Nanobody mutations against a WXG100 family protein

The target was a WXG100 family type VII secretion target from Arcobacteraceae, possibly a single domain of it.

Target sequence: MSSQVFVNPEEIDRFIAEINNFLESLSSSTSRLNHSFETLADSWQDRKRHEFEEQYKELLQVLKQFENSSEEKVQHLNVLSHRAKDYLGS

Starting nanobody, numbered sequentially along the chain: QVQLVQSGGGLVQAGGSLRLSCAASVRSFSRSDLGWYRQAPGKQRELVADIDPGGSTNYADSGKGRFTISRDNAKNTVYLQMNRLKPEDTAVYYCHAIYDVFVGDEAWGQGTQVTVSS

In silico complex, binder last:
Amino acid sequence: MSSQVFVNPEEIDRFIAEINNFLESLSSSTSRLNHSFETLADSWQDRKRHEFEEQYKELLQVLKQFENSSEEKVQHLNVLSHRAKDYLGS
Amino acid sequence: QVQLVQSGGGLVQAGGSLRLSCAASVRSFSRSDLGWYRQAPGKQRELVADIDPGGSTNYADSGKGRFTISRDNAKNTVYLQMNRLKPEDTAVYYCHAIYDVFVGDEAWGQGTQVTVSS
Repeated sequence: MSSQVFVNPEEIDRFIAEINNFLESLSSSTSRLNHSFETLADSWQDRKRHEFEEQYKELLQVLKQFENSSEEKVQHLNVLSHRAKDYLGS
Repeated sequence: QVQLVQSGGGLVQAGGSLRLSCAASVRSFSRSDLGWYRQAPGKQRELVADIDPGGSTNYADSGKGRFTISRDNAKNTVYLQMNRLKPEDTAVYYCHAIYDVFVGDEAWGQGTQVTVSS
């Protein structure tokens, strides 16, 4: 039973770059959304403002969980890429 | 550990230029909001400029047209180029980072004195 995975490390590295590019785009969009939310919240004058603000924070937590999971997968992919390079250079 | 280390301040004559630098030791610098604030004696700290992860910039009216914020993600460094300096630009300047835009974690640099003589 083989415990090794045969995969092209250059393709792994490319996919890692794409994930990191996506995370940068997500952060940029979230920064703009946060700014827009601050403007909305500053002008919000009825009793439901607090409830919506809490819902918005919950949305951000989902995005944070996605970021954390993606970073974990990148770490695993880096290990795979390193192993594949070692195998191919032997 | 999060750390922002500033450099580049000092004394300059009116009409002169300075470039402030801030080297950031944050996780995911390329995904951070970065900015510069200043505080003159007897005044509250105020925004000078900021730049988001995508490179979009925003400037306070007091420095618009004279100041330029930029970032170098390869060097984990944010810059403030200040041109045509005036005595009213005299202040302590602070580098600022929101290094996690999802939870709002932030850090500040140590401050750099800028003094503009007439």

None of these binders was made or tested, so every structure and binding effect here is a computed prediction.

1. After D52E/V101D, the binder was predicted to hold the target far more loosely than the reference, our running best, which was initially the starting design. Binder Asp52 in CDR2 had grazed target Ser28, Ser31 and Arg32. Val101 in CDR3 had rested against target Ser27 and Thr30, with a backbone hydrogen bond to Asn34. The mutant had no reliable pose. Burying a charge at 101 may have been costly, but we could not separate the two mutations.

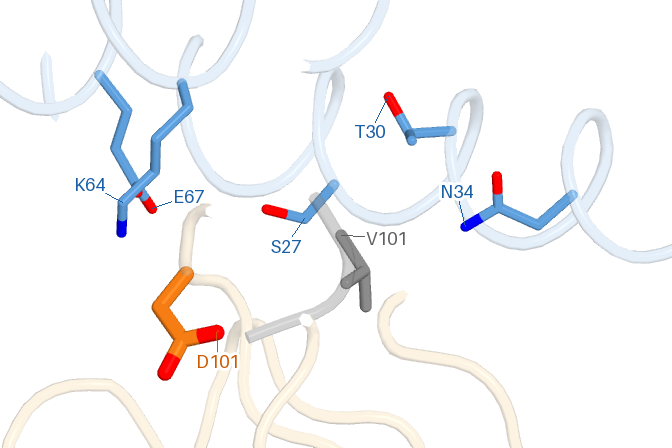
V101D is laid onto the reference pose near target Ser27, Thr30 and Asn34, with the old side chain gray, the new one orange and target residues blue. Only one of the repeated predictions is pictured each time, with dashes for its possible hydrogen bonds; the discussion ignores those that don't recur across predictions.

2. Where F102E was made, predicted affinity fell sharply. Binder Phe102, in CDR3, had nestled against Leu26, Thr30, Leu63, Lys64 and Glu67 on the target's helices. Glutamate gave no dependable pose, plausibly because it brought a negative charge to two leucines and an acidic neighbor.

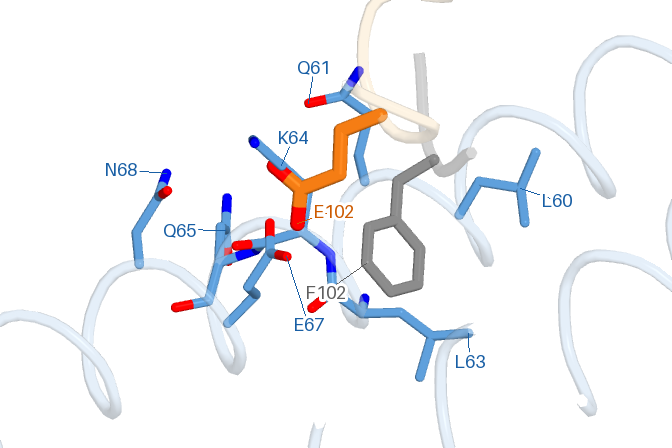
F102E is laid onto the reference pose beside target Leu63, Lys64 and Glu67.

3. Against the reference, P53I likely tied on predicted binding. In the binder's CDR2, isoleucine lay against target Ser27 and Ser28 just as proline had, so the proline ring itself seemed dispensable. With no gain, we kept Pro53.

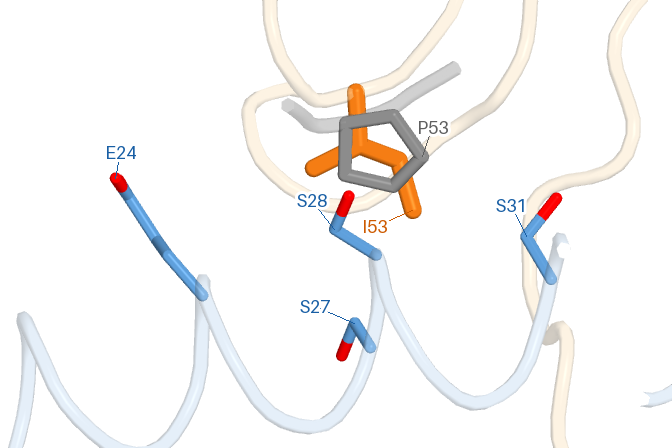
P53I is shown with target Ser27 and Ser28.

4. Consider D100Y, which greatly worsened modelled binding. Binder Asp100, in CDR3, had leaned on target Lys64 and formed a salt bridge with it, while sitting near the like charge of Glu67. With tyrosine, no convincing pose emerged. The ring may have been too bulky for this spot between two charged residues.

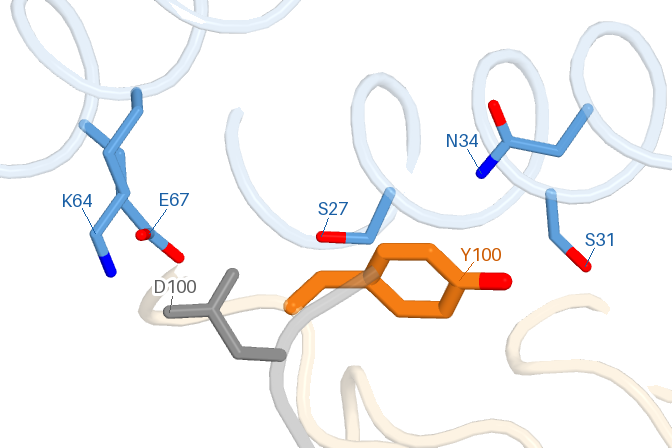
D100Y is laid onto the reference pose near target Lys64 and Glu67.

5. After R31P/D33P, both in CDR1, the binder's expected grip was much weaker. Its Arg31 had lain along target Leu23, Glu24 and Ser27 and made salt bridges to Glu67 and Glu71. Its Asp33 had hydrogen-bonded to target Ser31. The mutant could not be placed with confidence. Proline can supply neither polar interaction and may also have distorted the loop, though each mutation's share was unknown.

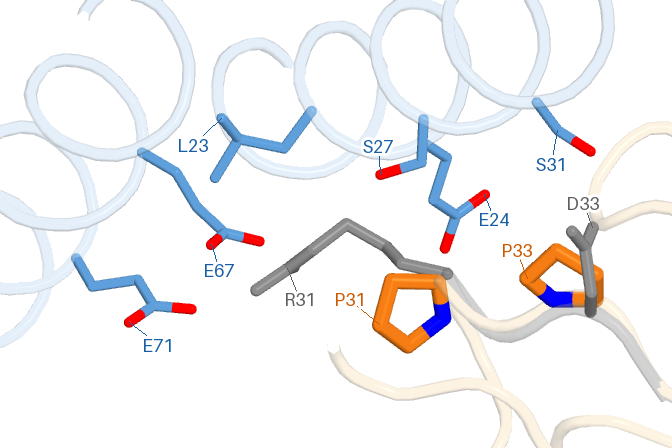
R31P/D33P is laid onto the reference pose near target Glu24, Ser31, Glu67 and Glu71.

6. Where R31N/F102D was introduced, computed affinity dropped steeply, and no trustworthy pose remained. The binder gave up both the arginine that paired with target Glu67 and Glu71 and the ring that covered Leu26 and Leu63. Either change might have been enough.

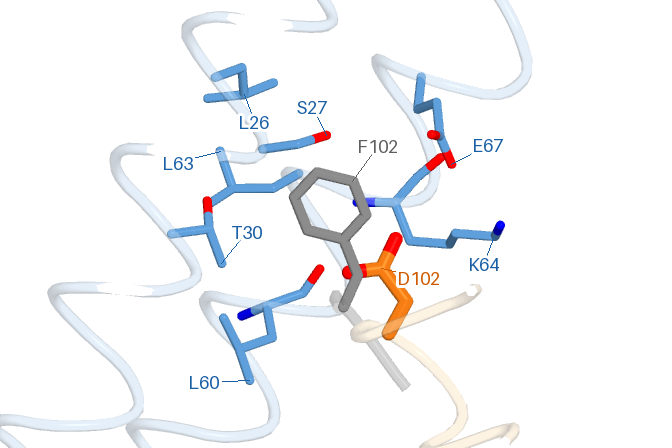
F102D is laid onto the reference pose among target Leu26, Thr30, Leu63 and Glu67.

7. Against the reference, V101R likely lost on predicted binding, and by a wide margin. The binder's compact valine had fitted against target Ser27 and Thr30, whereas arginine left the pose uncertain. Taken with the earlier aspartate, this hinted that the site suited a small, uncharged side chain.

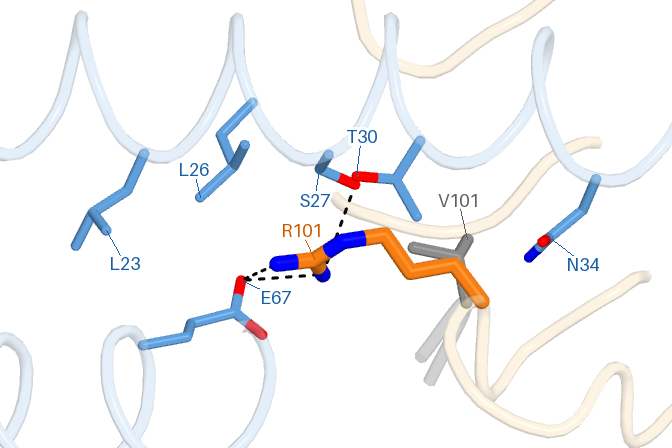
V101R is shown with target Ser27, Thr30 and Asn34.

8. Now consider F102I, which made predicted binding far worse. Isoleucine kept the binder hydrophobic where it had met target Leu26 and Leu63, yet gave no reliable pose. A short, branched side chain probably could not cover what the flat ring had.

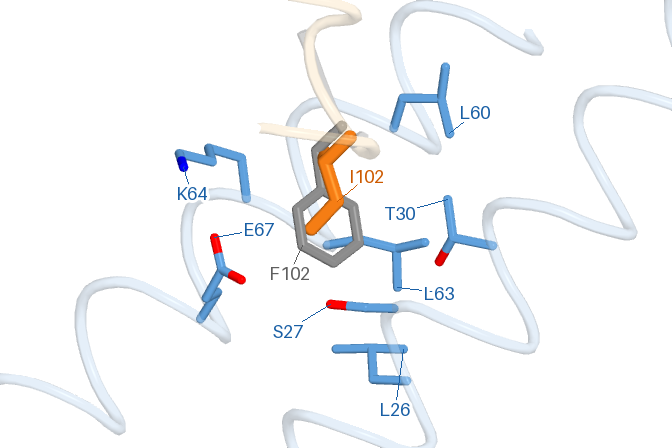
F102I is shown with target Leu26, Thr30, Leu63 and Lys64.

9. After R31K, the binder was predicted to hold on far more loosely, and it lacked a dependable pose. Lysine preserved the positive charge, so charge alone was apparently insufficient. Arginine's broad guanidinium group may have been needed to engage target Glu67 and Glu71 together.

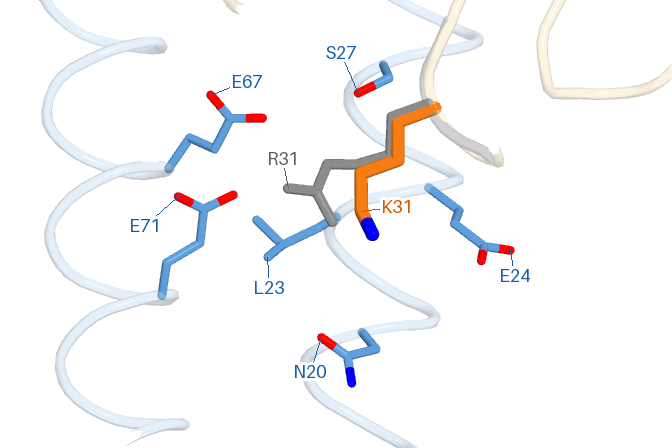
R31K is laid onto the reference pose near target Leu23, Glu24, Glu67 and Glu71.

10. Where F102L was made, expected affinity fell a long way. Leucine branches farther from the backbone than isoleucine, but it too failed to settle the binder on the target. The patch around target Leu26 and Leu63 seemed to call for an aromatic ring.

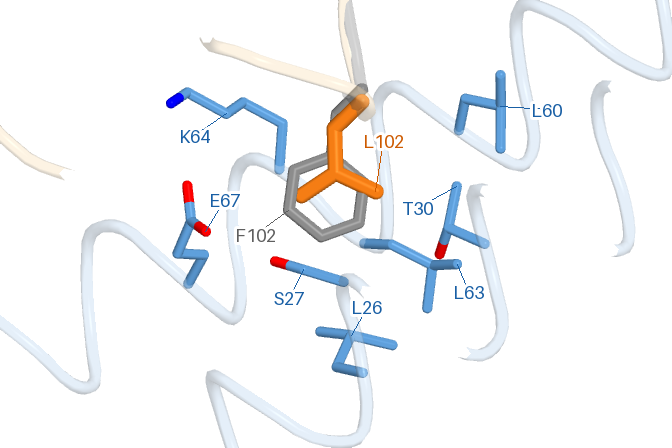
F102L is shown with target Leu26, Thr30, Leu63 and Lys64.

11. Against the reference, D100N likely won on predicted binding. Binder Asn100 still leaned on target Lys64, but gave up the salt bridge and gained a hydrogen bond to Glu67. An amide of nearly the same size had apparently turned a repulsive neighbor into a partner, which outweighed the lost ion pair. This mutant became the reference.

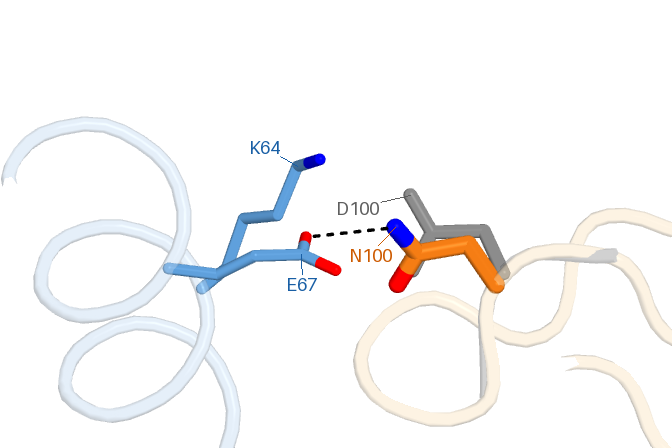
D100N is shown with target Lys64 and Glu67.

12. Consider D33L/P53K, which severely weakened modelled binding and left no credible pose. Leucine could not make binder Asp33's hydrogen bond to target Ser31, and lysine put a long, charged chain where Pro53 had met target Ser27 and Ser28. Position 53 had tolerated isoleucine, but that did not tell us whether it could take lysine.

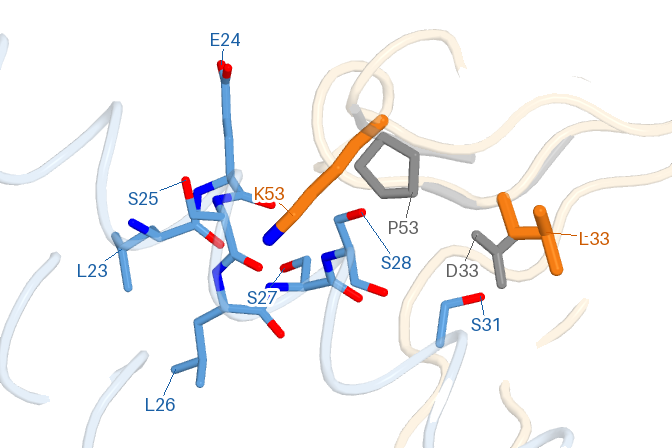
D33L/P53K is laid onto the reference pose near target Ser27, Ser28 and Ser31.

13. After F102N, the predicted hold on the target was much looser, with no reliable pose. The binder's new asparagine was neutral, but small and polar, and presumably a poor replacement for the ring against target Leu26, Leu63 and the hydrocarbon stretch of Lys64.

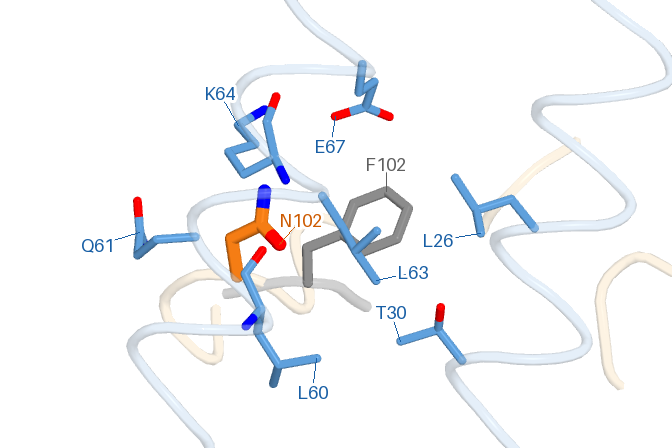
F102N is laid onto the reference pose near target Leu26, Leu63 and Lys64.

14. Where R27K/V103T was made, predicted affinity climbed. In the binder's CDR1, Lys27 formed a salt bridge to target Glu71, as Arg27 had. In CDR3, Thr103 rested on target Lys64, as Val103 had. Threonine's hydroxyl might suit that charged neighborhood, but the unchanged contacts did not explain the gain, and neither mutation was tried alone. Both joined D100N in the new reference.

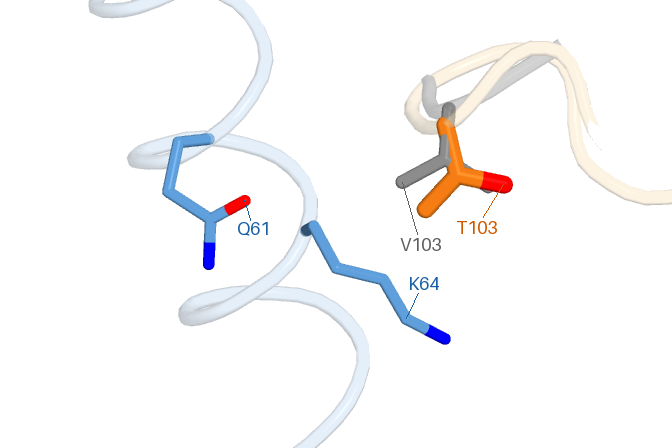
V103T is shown with target Gln61 and Lys64.

15. Against the reference, G54M/F102K likely lost heavily on predicted binding, and its pose was unresolved. Binder Gly54, in CDR2, had only brushed target Ser28, and methionine added bulk there. Lysine at 102 replaced the ring with a positive charge beside the target's leucines and Lys64. That fitted the earlier losses at 102, although methionine could have contributed.

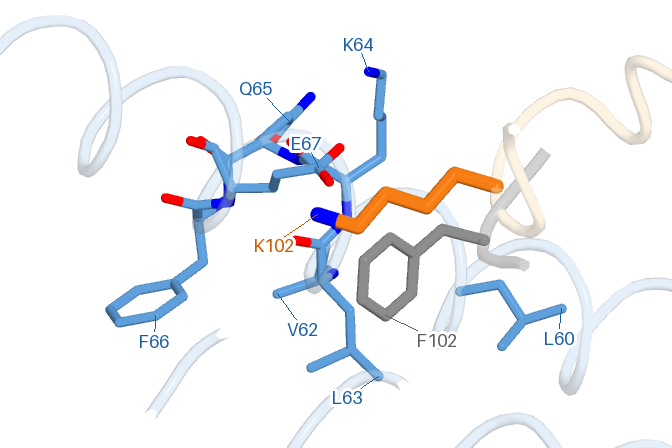
F102K is laid onto the reference pose near target Leu63, Lys64 and Glu67.

16. Next consider F102W, which worsened computed binding. Binder Trp102 retained all of phenylalanine's partners, reached target Ser27 and Leu60 as well, and hydrogen-bonded to Thr30. An aromatic ring thus preserved a pose, but the added contacts did not account for the loss. Perhaps the larger indole fitted less comfortably.

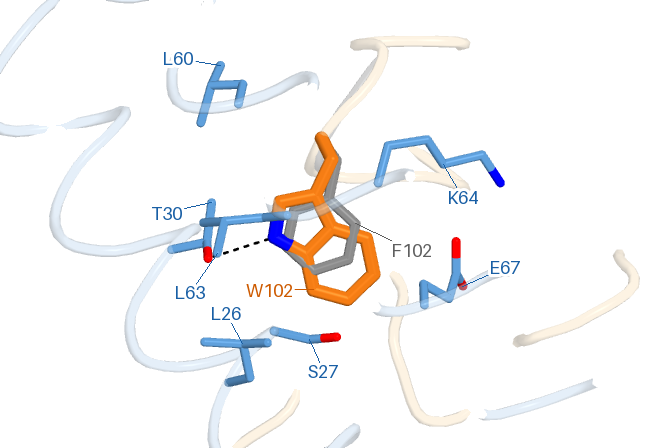
F102W is shown with target Leu26, Ser27, Thr30, Leu60 and Leu63.

17. After D33G/N100I, the binder was expected to hold on far more loosely. Its Gly33 made no lasting contact, where aspartate had hydrogen-bonded to target Ser31. Its Ile100 still touched target Lys64 but lost the hydrogen bond to Glu67. Both polar links probably mattered, though we could not divide the damage between them.

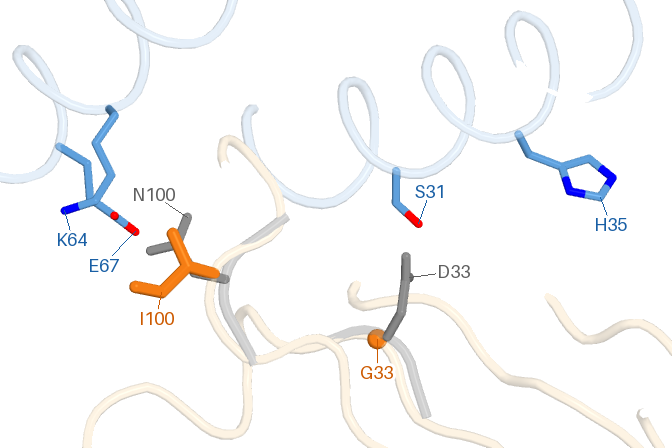
D33G/N100I is shown with target Ser31, Lys64 and Glu67.

18. Where D52S was made, predicted affinity was roughly preserved. Binder Ser52 still skimmed target Ser28 and Ser31 but no longer Arg32, and elsewhere the binder's Lys27 lost its salt bridge to Glu71. Neither lost contact appeared essential. The reference kept Asp52.

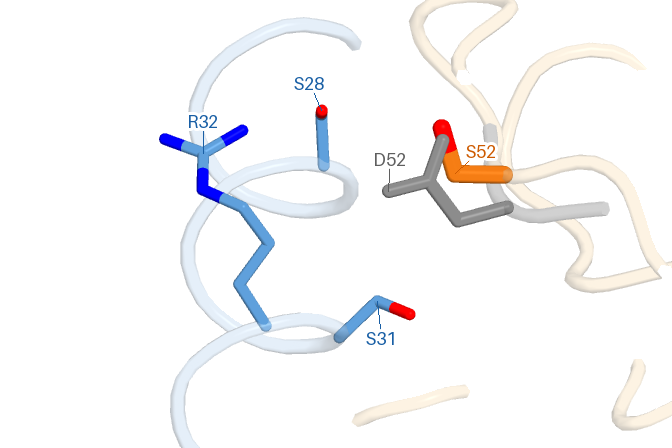
D52S is shown with target Ser28, Ser31 and Arg32.

19. Against the reference, F102Y likely lost on predicted binding. Binder Tyr102 kept the same packing partners and added hydrogen bonds to the side chain and backbone of target Ser27. Those bonds may not have repaid the cost of taking the hydroxyl out of water, though the contacts alone did not explain the decline. Phe102 stayed.

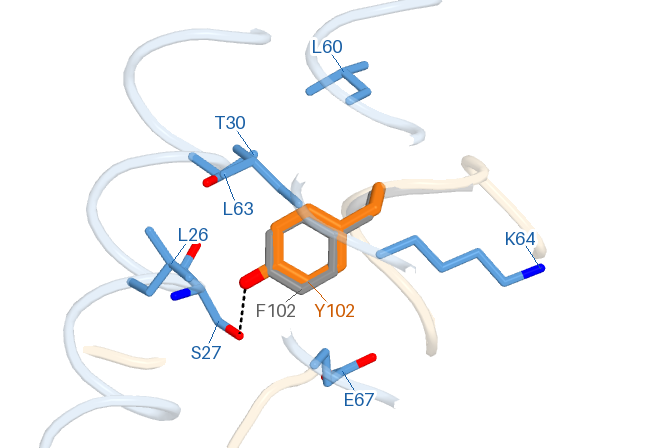
F102Y is shown with target Leu26, Ser27, Thr30 and Leu63.

The best design overall carried R27K/D100N/V103T. It was predicted to bind far better than the starting nanobody, with moderate confidence in its modelled interface.

Final sequence: QVQLVQSGGGLVQAGGSLRLSCAASVKSFSRSDLGWYRQAPGKQRELVADIDPGGSTNYADSGKGRFTISRDNAKNTVYLQMNRLKPEDTAVYYCHAIYNVFTGDEAWGQGTQVTVSS

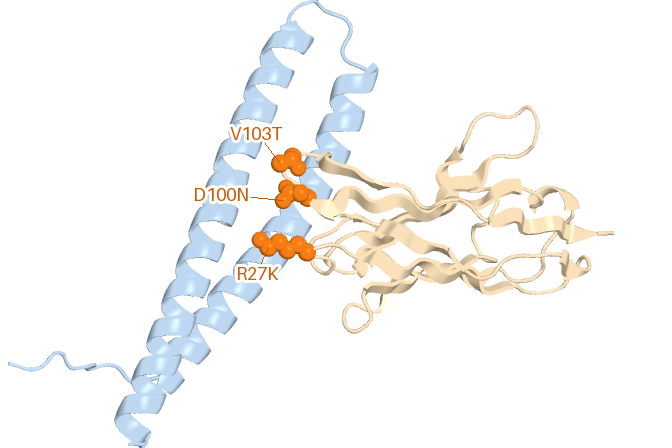
The whole final complex is shown with the target pale blue, the binder pale orange and the side chains that differ from the start as orange spheres.

So what did this target want? The predictions favored phenylalanine at binder position 102, against the patch around target Leu26, Thr30 and Leu63, and arginine at 31, bridging target Glu67 and Glu71. At 100 they favored a small neutral amide that could rest on target Lys64 while hydrogen-bonding to Glu67. They also supported keeping a compact valine at 101 and, less certainly, aspartate at 33 for its bond to target Ser31, since that residue was only ever changed alongside another.

Around this core, binder Ser30 hydrogen-bonded to target Glu24 but was never varied, and Lys27 and Thr103 were favored as a pair. Serine at 52 and isoleucine at 53 were tolerated without benefit. The predictions argued against lysine at 31, tyrosine at 100, charge at 101 and, most consistently, a nonaromatic residue at 102. Even the larger aromatics there, for all their extra hydrogen bonds, were predicted to bind less well than phenylalanine.